# Varying a minibinder against a mycobacterial SCP2 domain-containing protein

The target was an SCP2 domain-containing protein from Mycobacterium.

Target sequence: MTFFKSTEQLYDVFTGFMKDMAADPELGPKFVKSRTAFRINYTDPEASILVDCKHDPIQIVEGPSNTQPDVELTMKADNGHLFWMGQLKITTAITRRKVKVNGQITKMMNLLPALDPAFARYRTYLAENGYDDLLVTEG

Starting binder sequence: DEPLEGETERERDERLLRELNNWLKFARQLRPLVRDDPEEFAEHMRNYRKLQAEKAAVEARLRAQ

Backbone model:
Amino acid sequence: MTFFKSTEQLYDVFTGFMKDMAADPELGPKFVKSRTAFRINYTDPEASILVDCKHDPIQIVEGPSNTQPDVELTMKADNGHLFWMGQLKITTAITRRKVKVNGQITKMMNLLPALDPAFARYRTYLAENGYDDLLVTEG
Amino acid sequence: DEPLEGETERERDERLLRELNNWLKFARQLRPLVRDDPEEFAEHMRNYRKLQAEKAAVEARLRAQ
Repeated sequence: MTFFKSTEQLYDVFTGFMKDMAADPELGPKFVKSRTAFRINYTDPEASILVDCKHDPIQIVEGPSNTQPDVELTMKADNGHLFWMGQLKITTAITRRKVKVNGQITKMMNLLPALDPAFARYRTYLAENGYDDLLVTEG
Repeated sequence: DEPLEGETERERDERLLRELNNWLKFARQLRPLVRDDPEEFAEHMRNYRKLQAEKAAVEARLRAQ
């Protein structure tokens, strides 16, 4: 099953949500405190998002960037969506080679416990922003 | 796994070995995060052993060349 119809839709959803999290008074400061630049590369459709938490406010850039990330993740876009839906455990996905990781994986792992409230927030974000179709993940 | 364009079978196996070593390294780094959940830990160890077996097969092919 393919959740995103285009790279443009992927960016509308994922970048929008990442900006929503960055602005959250509880989650945003935790991301800034990590002092970590993340790059997430998606396939099917192709996209790339830099989330540079070394800036306050957090810098989020779509597409190619000269910034060297501390952590770079690569995955199918569908797995990115399932992660934010709370339906894909990142540790299992890395073990099963569904998510490729390069760089300082410990920096990503240290942030994971803080993300528990983000999964419900993602579902709320989808509902409030007209992305109801993405709430259906049964293939 | 098929060789990339212009890649020999030995070069493919050398690449696979590097990739498998990297996956094993990340799996070991993840283990403390999964060990307290018995079902997740069991799956993690099954996948870790699978990676070890794949690595051993690649090493055997390289020694035979």

All structures here were computed rather than measured, so read every effect on binding as a prediction.

## 1. L33V+E54Y

This mutant shortened Leu33 in the binder's first helix to valine and replaced Glu54 in its second helix with tyrosine. The starting design could not be placed reliably on the target, so their contacts were unknown. With L33V+E54Y, predicted binding got worse. The mutant's placement was also uncertain, leaving no contacts to explain the result. The starting design remained the parent.

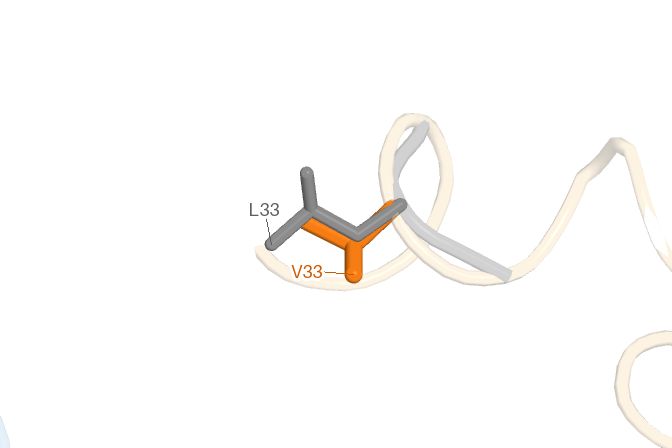
L33V, with the old binder laid onto the new pose, the old side chain gray and the new one orange; target residues, blue in close-ups, were too distant to draw. In every panel, a dashed line is a polar contact in that particular model; the description keeps to bonds found in a majority of the models.

## 2. F26Y

F26Y added a hydroxyl to Phe26 in the binder's first helix, whose contacts were likewise unknown. The computed verdict on binding was favorable, and the mutant became the parent. Tyr26 lay against target Val101 and Asn102, both in a strand, and hydrogen-bonded to the backbone of Gly103 in the adjoining loop. Phenylalanine's side chain cannot make that bond, which may have helped settle the binder in place.

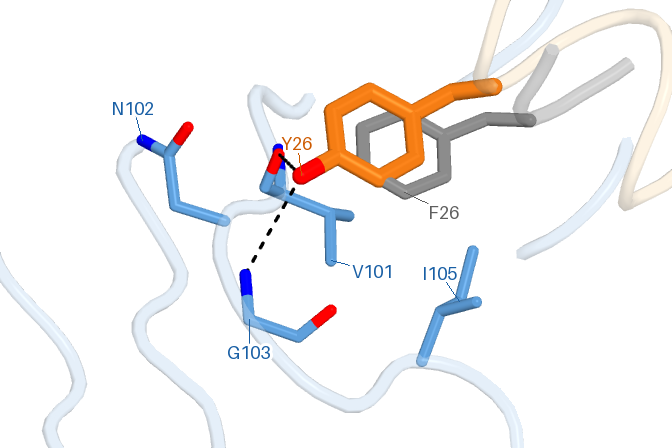
F26Y with target Val101, Asn102, Gly103 and Ile105.

## 3. N47E+L51I

In the binder's second helix, Asn47 touched target Thr95 and Leu51 touched target Arg97. They became glutamate and isoleucine. The variant was predicted to be highly beneficial, and both mutations were carried forward.

Each new residue kept the same partner. Binder Trp23, however, traded its packing against target Ile94, Val99 and Lys100 for contact with Thr95 and a hydrogen bond to the Ile94 backbone. Binder Lys50 came near the like-charged target Arg97. An extra acid plausibly suited this basic surface, but neither mutation could be credited alone.

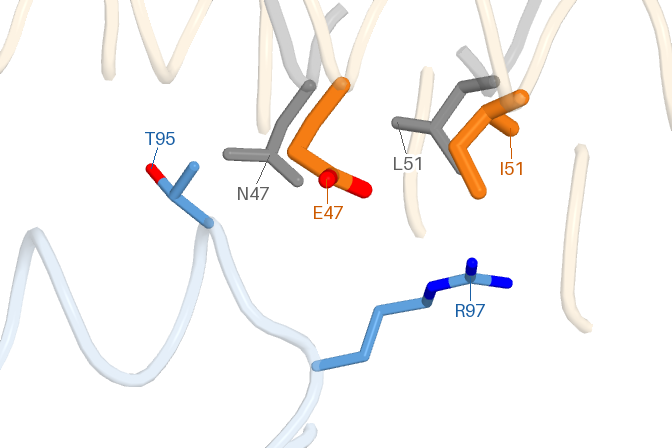
N47E+L51I with target Thr95 and Arg97.

## 4. E43I

Glu43, in the binder's second helix, rested against target Arg96 and formed a salt bridge with it. Once the binder acquired E43I, the complex was expected to be less stable, so the parent stood. Isoleucine still touched the arginine but could not pair with its charge, and binder Arg46 now sat close to it. Exchanging attraction for repulsion probably caused the decline.

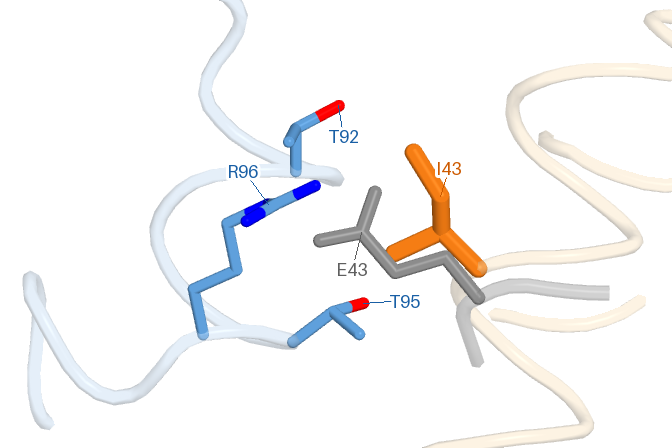
E43I with target Thr92, Thr95 and Arg96.

## 5. K50A

Lys50, in the binder's second helix, held a positive charge near target Arg97. When it came to K50A, modeled binding stayed about where it was. Alanine made no lasting contact with the target. Any repulsion from the flexible lysine had apparently cost little, and the mutation was not kept.

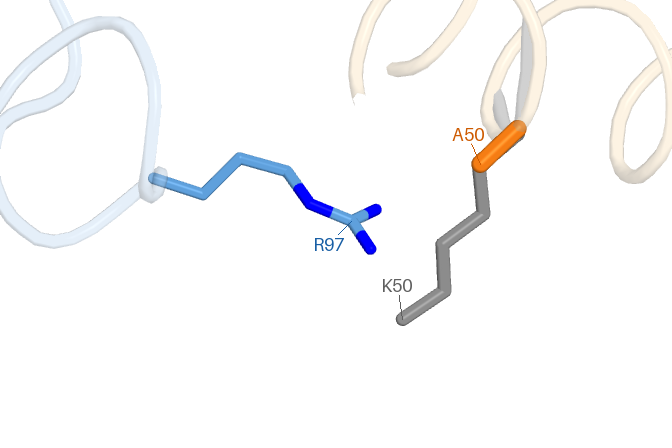
K50A with target Arg97.

## 6. L33Y

Binder Leu33, which leaned on Met109 in a target helix, was changed to tyrosine. Looking at L33Y, the predicted binding verdict was favorable, making this the new parent. Tyr33 met the same methionine. Aromatic rings often pack well against that sulfur-containing side chain, so a better fit to the existing partner was a reasonable explanation.

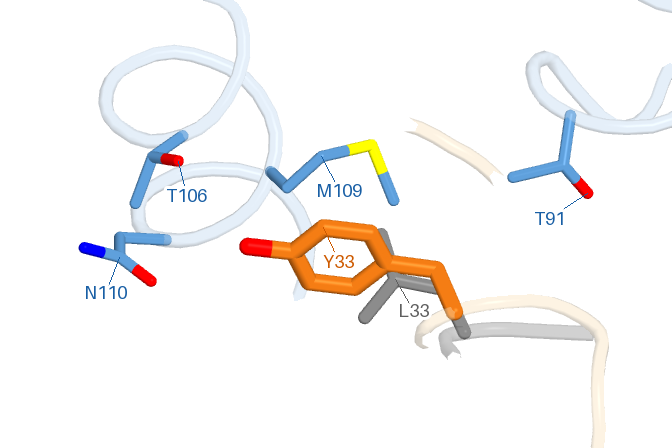
L33Y with target Thr91, Thr106, Met109 and Asn110.

## 7. L30F+E43D

Leu30, in the binder's first helix, touched target Thr91 and Ile94, while binder Glu43 paired with target Arg96. The former grew to phenylalanine and the latter shrank to aspartate. The computed verdict was detrimental, and neither mutation was retained.

Phe30 extended its reach to target Ile105 and Met109. Asp43 kept the salt bridge without the packing, and binder Glu47 also paired with target Arg96, while binder Glu40 lost a hydrogen bond to target Thr92. The bulky ring may have shifted the helices, although this mutant could not separate the two effects.

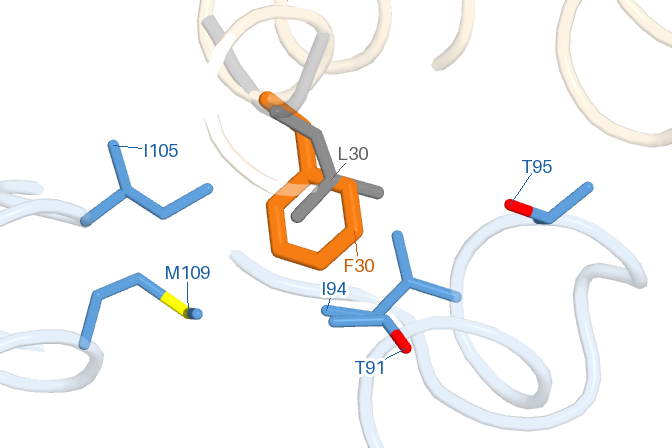
L30F with target Thr91, Ile94, Thr95, Ile105 and Met109.

## 8. N22H+Y26N

In the binder's first helix, Asn22 hydrogen-bonded to target Asn102. Binder Tyr26 touched target Val101, Asn102 and Ile105 and bonded to the Gly103 backbone. With N22H+Y26N, the complex was predicted to be more stable, and the pair joined the parent.

His22 lay against target Lys100 and Asn102, Asn26 touched target Val101, and both new residues hydrogen-bonded to that valine's backbone. Binder Trp23 moved from target Ile94 and Thr95 back to Val99 and Lys100. Binder Glu43 gained contact with target Thr95, while binder Glu40 lost a bond to the target's Thr92 backbone. Together, the new polar side chains probably matched the strand's available backbone groups better.

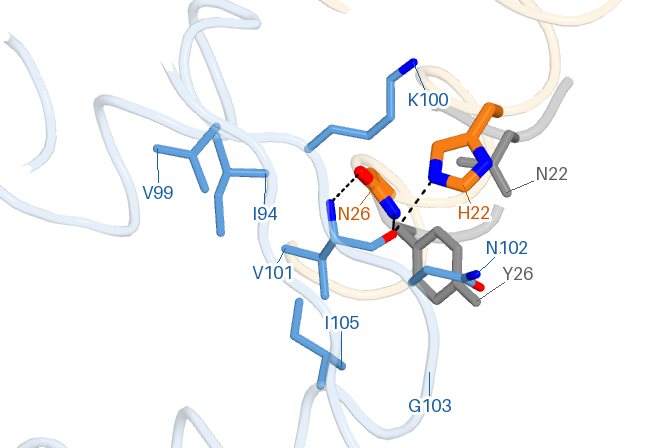
N22H+Y26N with target Ile94, Val99, Lys100, Val101, Asn102, Gly103 and Ile105.

## 9. I51M

Binder Ile51, which rested on target Arg97, became the more flexible methionine. Predicted binding to the target hardly moved, and the parent kept isoleucine. Met51 touched the same arginine, suggesting that either uncharged, hydrophobic side chain could serve there.

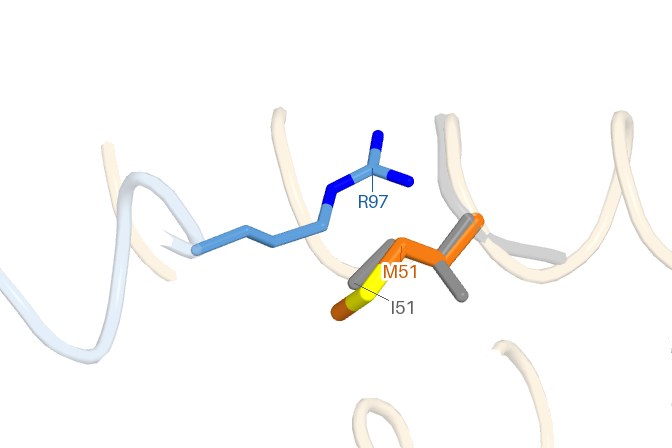
I51M with target Arg97.

## 10. H22Q+Q29K

Binder His22 touched target Lys100 and Asn102 and bonded to the Val101 backbone. Farther along the same binder helix, Gln29 met target Ile105. For H22Q+Q29K, the modeled binding verdict was unfavorable, so the parent was unchanged.

Gln22 touched and hydrogen-bonded to target Asn102 alone, while Lys29 kept its contact and added a bond to the target's Gly103 backbone. Binder Asn26 also bonded to target Asn102, and binder Trp23 left target Val99 and Lys100 for Ile94 and Thr95. The new bonds may not have repaid the loss of histidine's hold on the strand, though adding lysine near a basic surface could also have hurt.

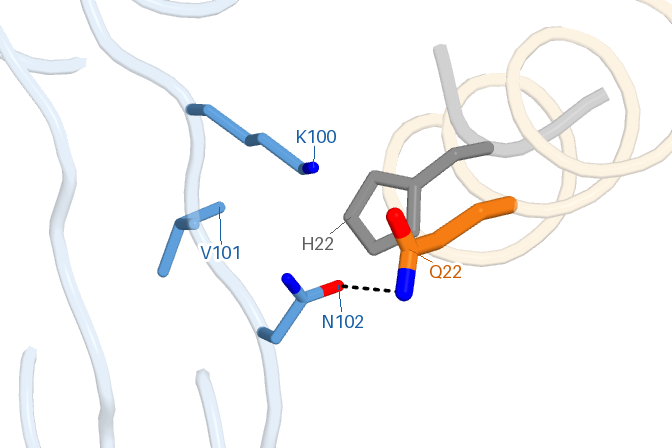
H22Q with target Lys100, Val101 and Asn102.

## 11. E43D

Binder Glu43 now touched target Thr95 and Arg96 and formed a salt bridge with the latter. Assessed alone, E43D was predicted to be inconsequential and was not adopted. Aspartate gave up the packing but preserved the bridge. Since isoleucine had done the reverse and fared worse, charge seemed to matter more than length here. This also cast suspicion on L30F in mutant 7, although that parent was different.

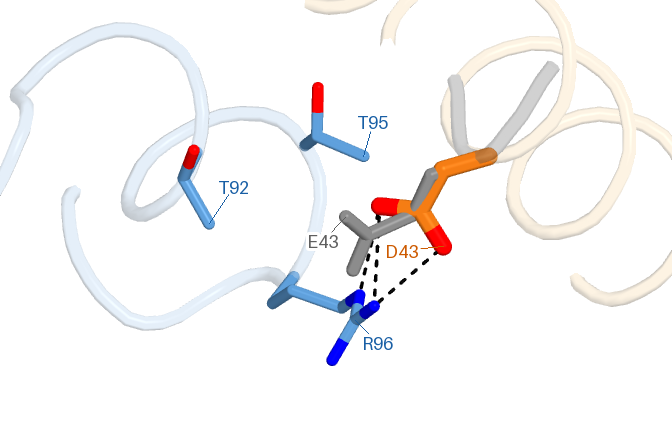
E43D with target Thr92, Thr95 and Arg96.

## 12. W23Q+Q29F

In the binder's first helix, Trp23 lay across target Arg97, Val99 and Lys100, and binder Gln29 touched target Ile105. Given W23Q+Q29F, the complex was expected to be far less stable, and the mutant was dropped.

Gln23 offered only hydrogen bonding to target Arg97. Phe29 stayed on target Ile105, while binder Asn26 lost its packing against target Val101. Removing the broad indole ring was the likeliest cause, but a cost from Phe29 could not be excluded.

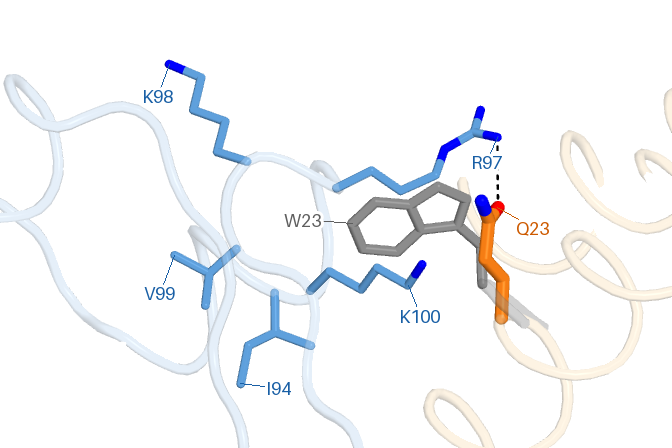
W23Q with target Ile94, Arg97, Lys98, Val99 and Lys100.

## 13. W23S+N26Y

Here serine replaced binder Trp23, which covered target Arg97, Val99 and Lys100, and tyrosine returned in place of binder Asn26, the partner of target Val101. Computed binding got worse, leaving the parent as it was.

Ser23 only grazed target Arg97. Tyr26 lay against target Val101 and Asn102 and hydrogen-bonded to Asn102 and the Gly103 backbone. Those interactions apparently could not make up for the surface that tryptophan had covered, though the reversion might have carried its own cost.

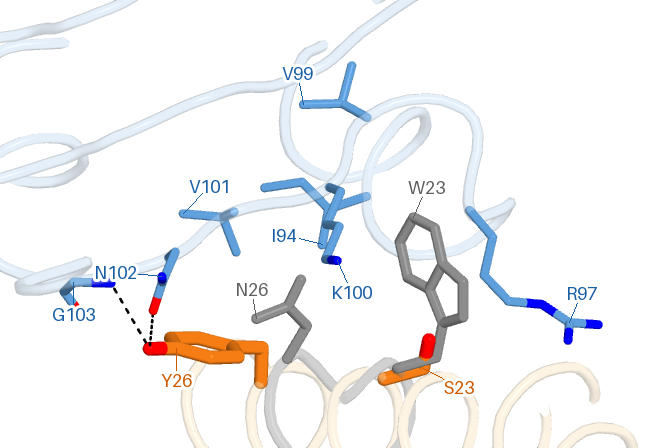
W23S+N26Y with target Ile94, Arg97, Val99, Lys100, Val101, Asn102 and Gly103.

## 14. W23H+I51R

Binder Trp23 and Ile51 both touched target Arg97, with the tryptophan also reaching target Val99 and Lys100. Looking at W23H+I51R, the predicted verdict was strongly unfavorable, and neither was kept.

His23 reached only the target's Arg97, and Arg51 pressed a positive charge against that same residue. Binder Glu47 lost the salt bridge it had made to that arginine in the parent, although binder Glu40 gained hydrogen bonds to target Thr92. A smaller ring and charge repulsion probably both contributed.

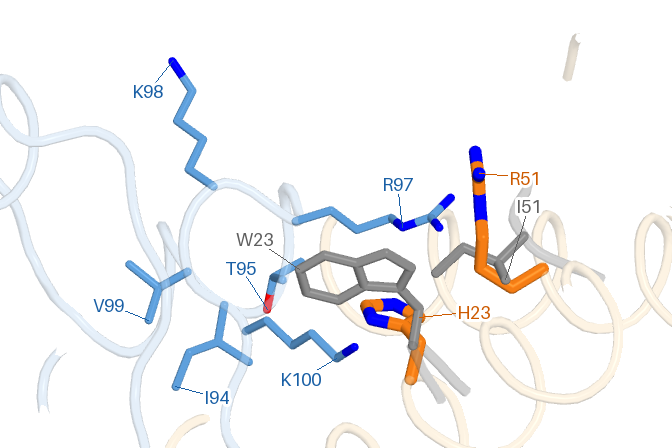
W23H+I51R with target Ile94, Thr95, Arg97, Lys98, Val99 and Lys100.

## 15. L30I

Binder Leu30, seated against Thr91 and Ile94 in a target helix, became its isomer isoleucine. The computed effect was negligible, so leucine stayed. Ile30 kept both partners, while binder Glu43 slipped off target Thr95. The site appeared to accept either branching pattern in an aliphatic side chain of this size.

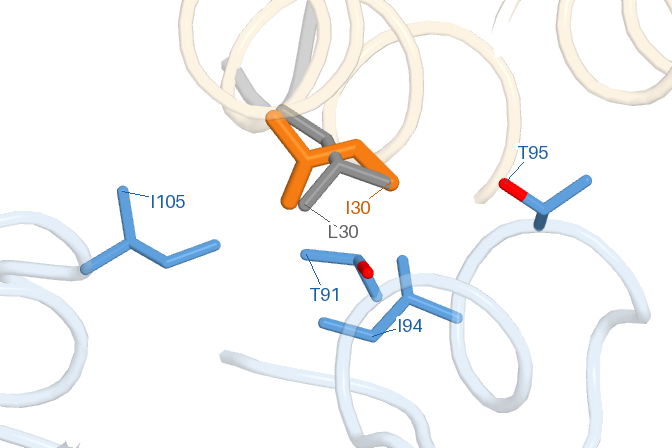
L30I with target Thr91, Ile94, Thr95 and Ile105.

## 16. E40Q

Glu40, in the binder's second helix, formed a salt bridge with target Lys89 and a hydrogen bond with target Thr91. With E40Q, the modeled complex was about as stable as before, and the parent was retained. Neutral glutamine kept the hydrogen bond and lost the bridge. That charge pair seemed to add little, perhaps because water competed for it.

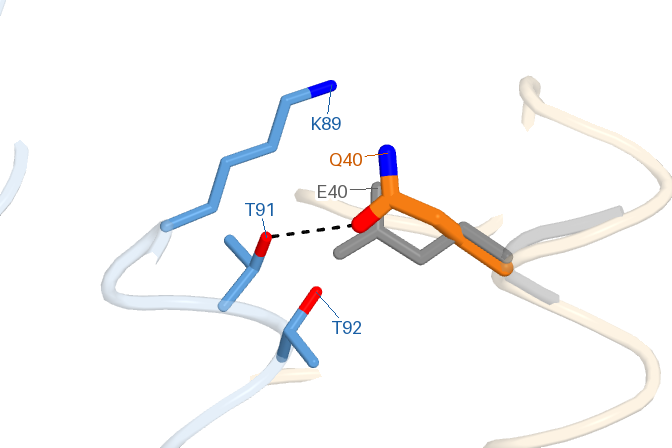
E40Q with target Lys89, Thr91 and Thr92.

## 17. H22Q+I51R

Binder His22 engaged the target strand from Lys100 to Asn102, and binder Ile51 leaned on target Arg97. When it came to H22Q+I51R, predicted binding got much worse, and the pair was discarded.

Gln22 again engaged only target Asn102, while Arg51 brought like charge against target Arg97. Binder Trp23 exchanged target Val99 and Lys100 for Thr95. Each mutation had appeared in another unfavorable pair, consistent with costs at both sites, but neither was tested alone.

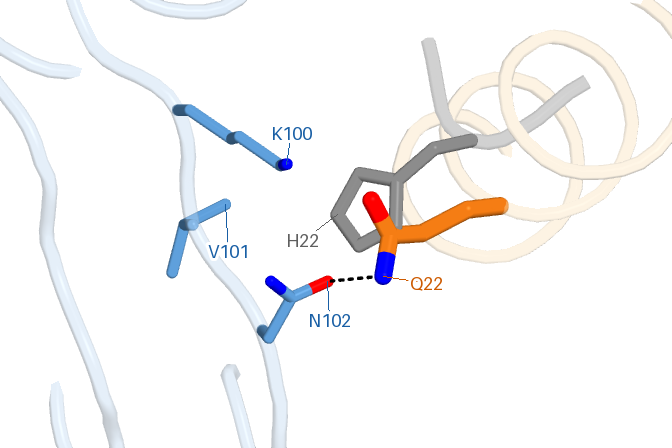
H22Q with target Lys100, Val101 and Asn102.

## 18. Y33F+I51R

This mutant removed the hydroxyl from binder Tyr33, which touched target Met109, and put arginine in place of binder Ile51, beside target Arg97. The computed binding verdict was unfavorable, and the parent stood.

Phe33 kept the methionine contact and added target Thr106, while Arg51 again faced the target's arginine. Binder Trp23 left target Val99 and Lys100 for Ile94 and Thr95. Because the aromatic packing survived and every pair containing I51R fared poorly, repulsion was the more likely cause.

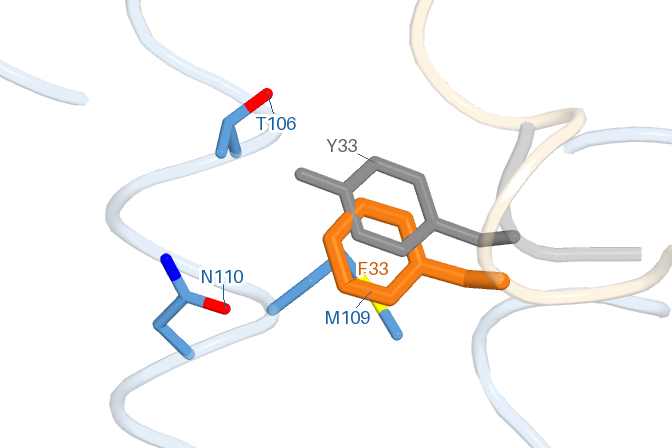
Y33F with target Thr106, Met109 and Asn110.

## The resulting design and what the predictions favor

The best design was mutant 8, which carried N22H+F26N+L33Y+N47E+L51I relative to the start. It was predicted to bind far better than the starting design, and its interface was modeled with confidence.

Final binder sequence: DEPLEGETERERDERLLRELNHWLKNARQLRPYVRDDPEEFAEHMREYRKIQAEKAAVEARLRAQ

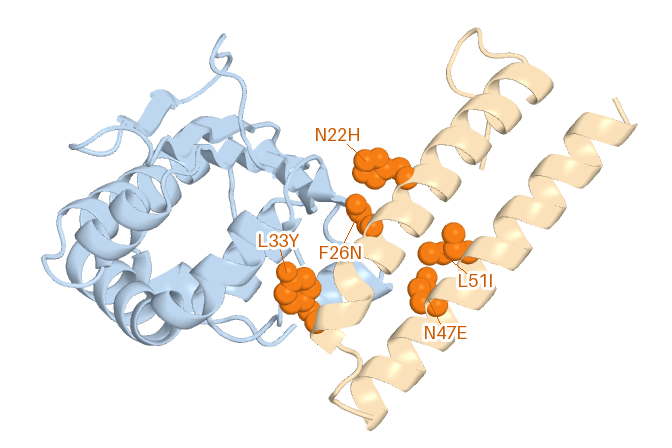
The whole final complex, with the target pale blue, the binder pale orange and side chains that differ from the start as orange spheres.

On the binder's first helix, the predictions favored a large aromatic at position 23, where tryptophan covered target Arg97, Val99 and Lys100. They favored polar side chains able to bond to the target's Val101 backbone at positions 22 and 26, supplied jointly by histidine and asparagine. A medium aliphatic residue at binder position 30 suited target Thr91 and Ile94, and an aromatic at position 33 suited target Met109. Binder Gln29 and Val34 completed this face against target Ile105 and Thr91, respectively.

On the second helix, the predictions favored acids facing the target's arginines: glutamate or aspartate at binder position 43 for target Arg96, with binder Glu47 and Glu54 pairing with target Arg97. An uncharged, hydrophobic side chain such as isoleucine or methionine suited binder position 51, while the charges at positions 40 and 50 mattered little.

The predictions argued against removing the acid at binder position 43. On the less direct evidence of paired mutations, they also discouraged shrinking the binder's Trp23, exchanging His22 for glutamine, enlarging Leu30 and placing a positive charge at position 51 against target Arg97.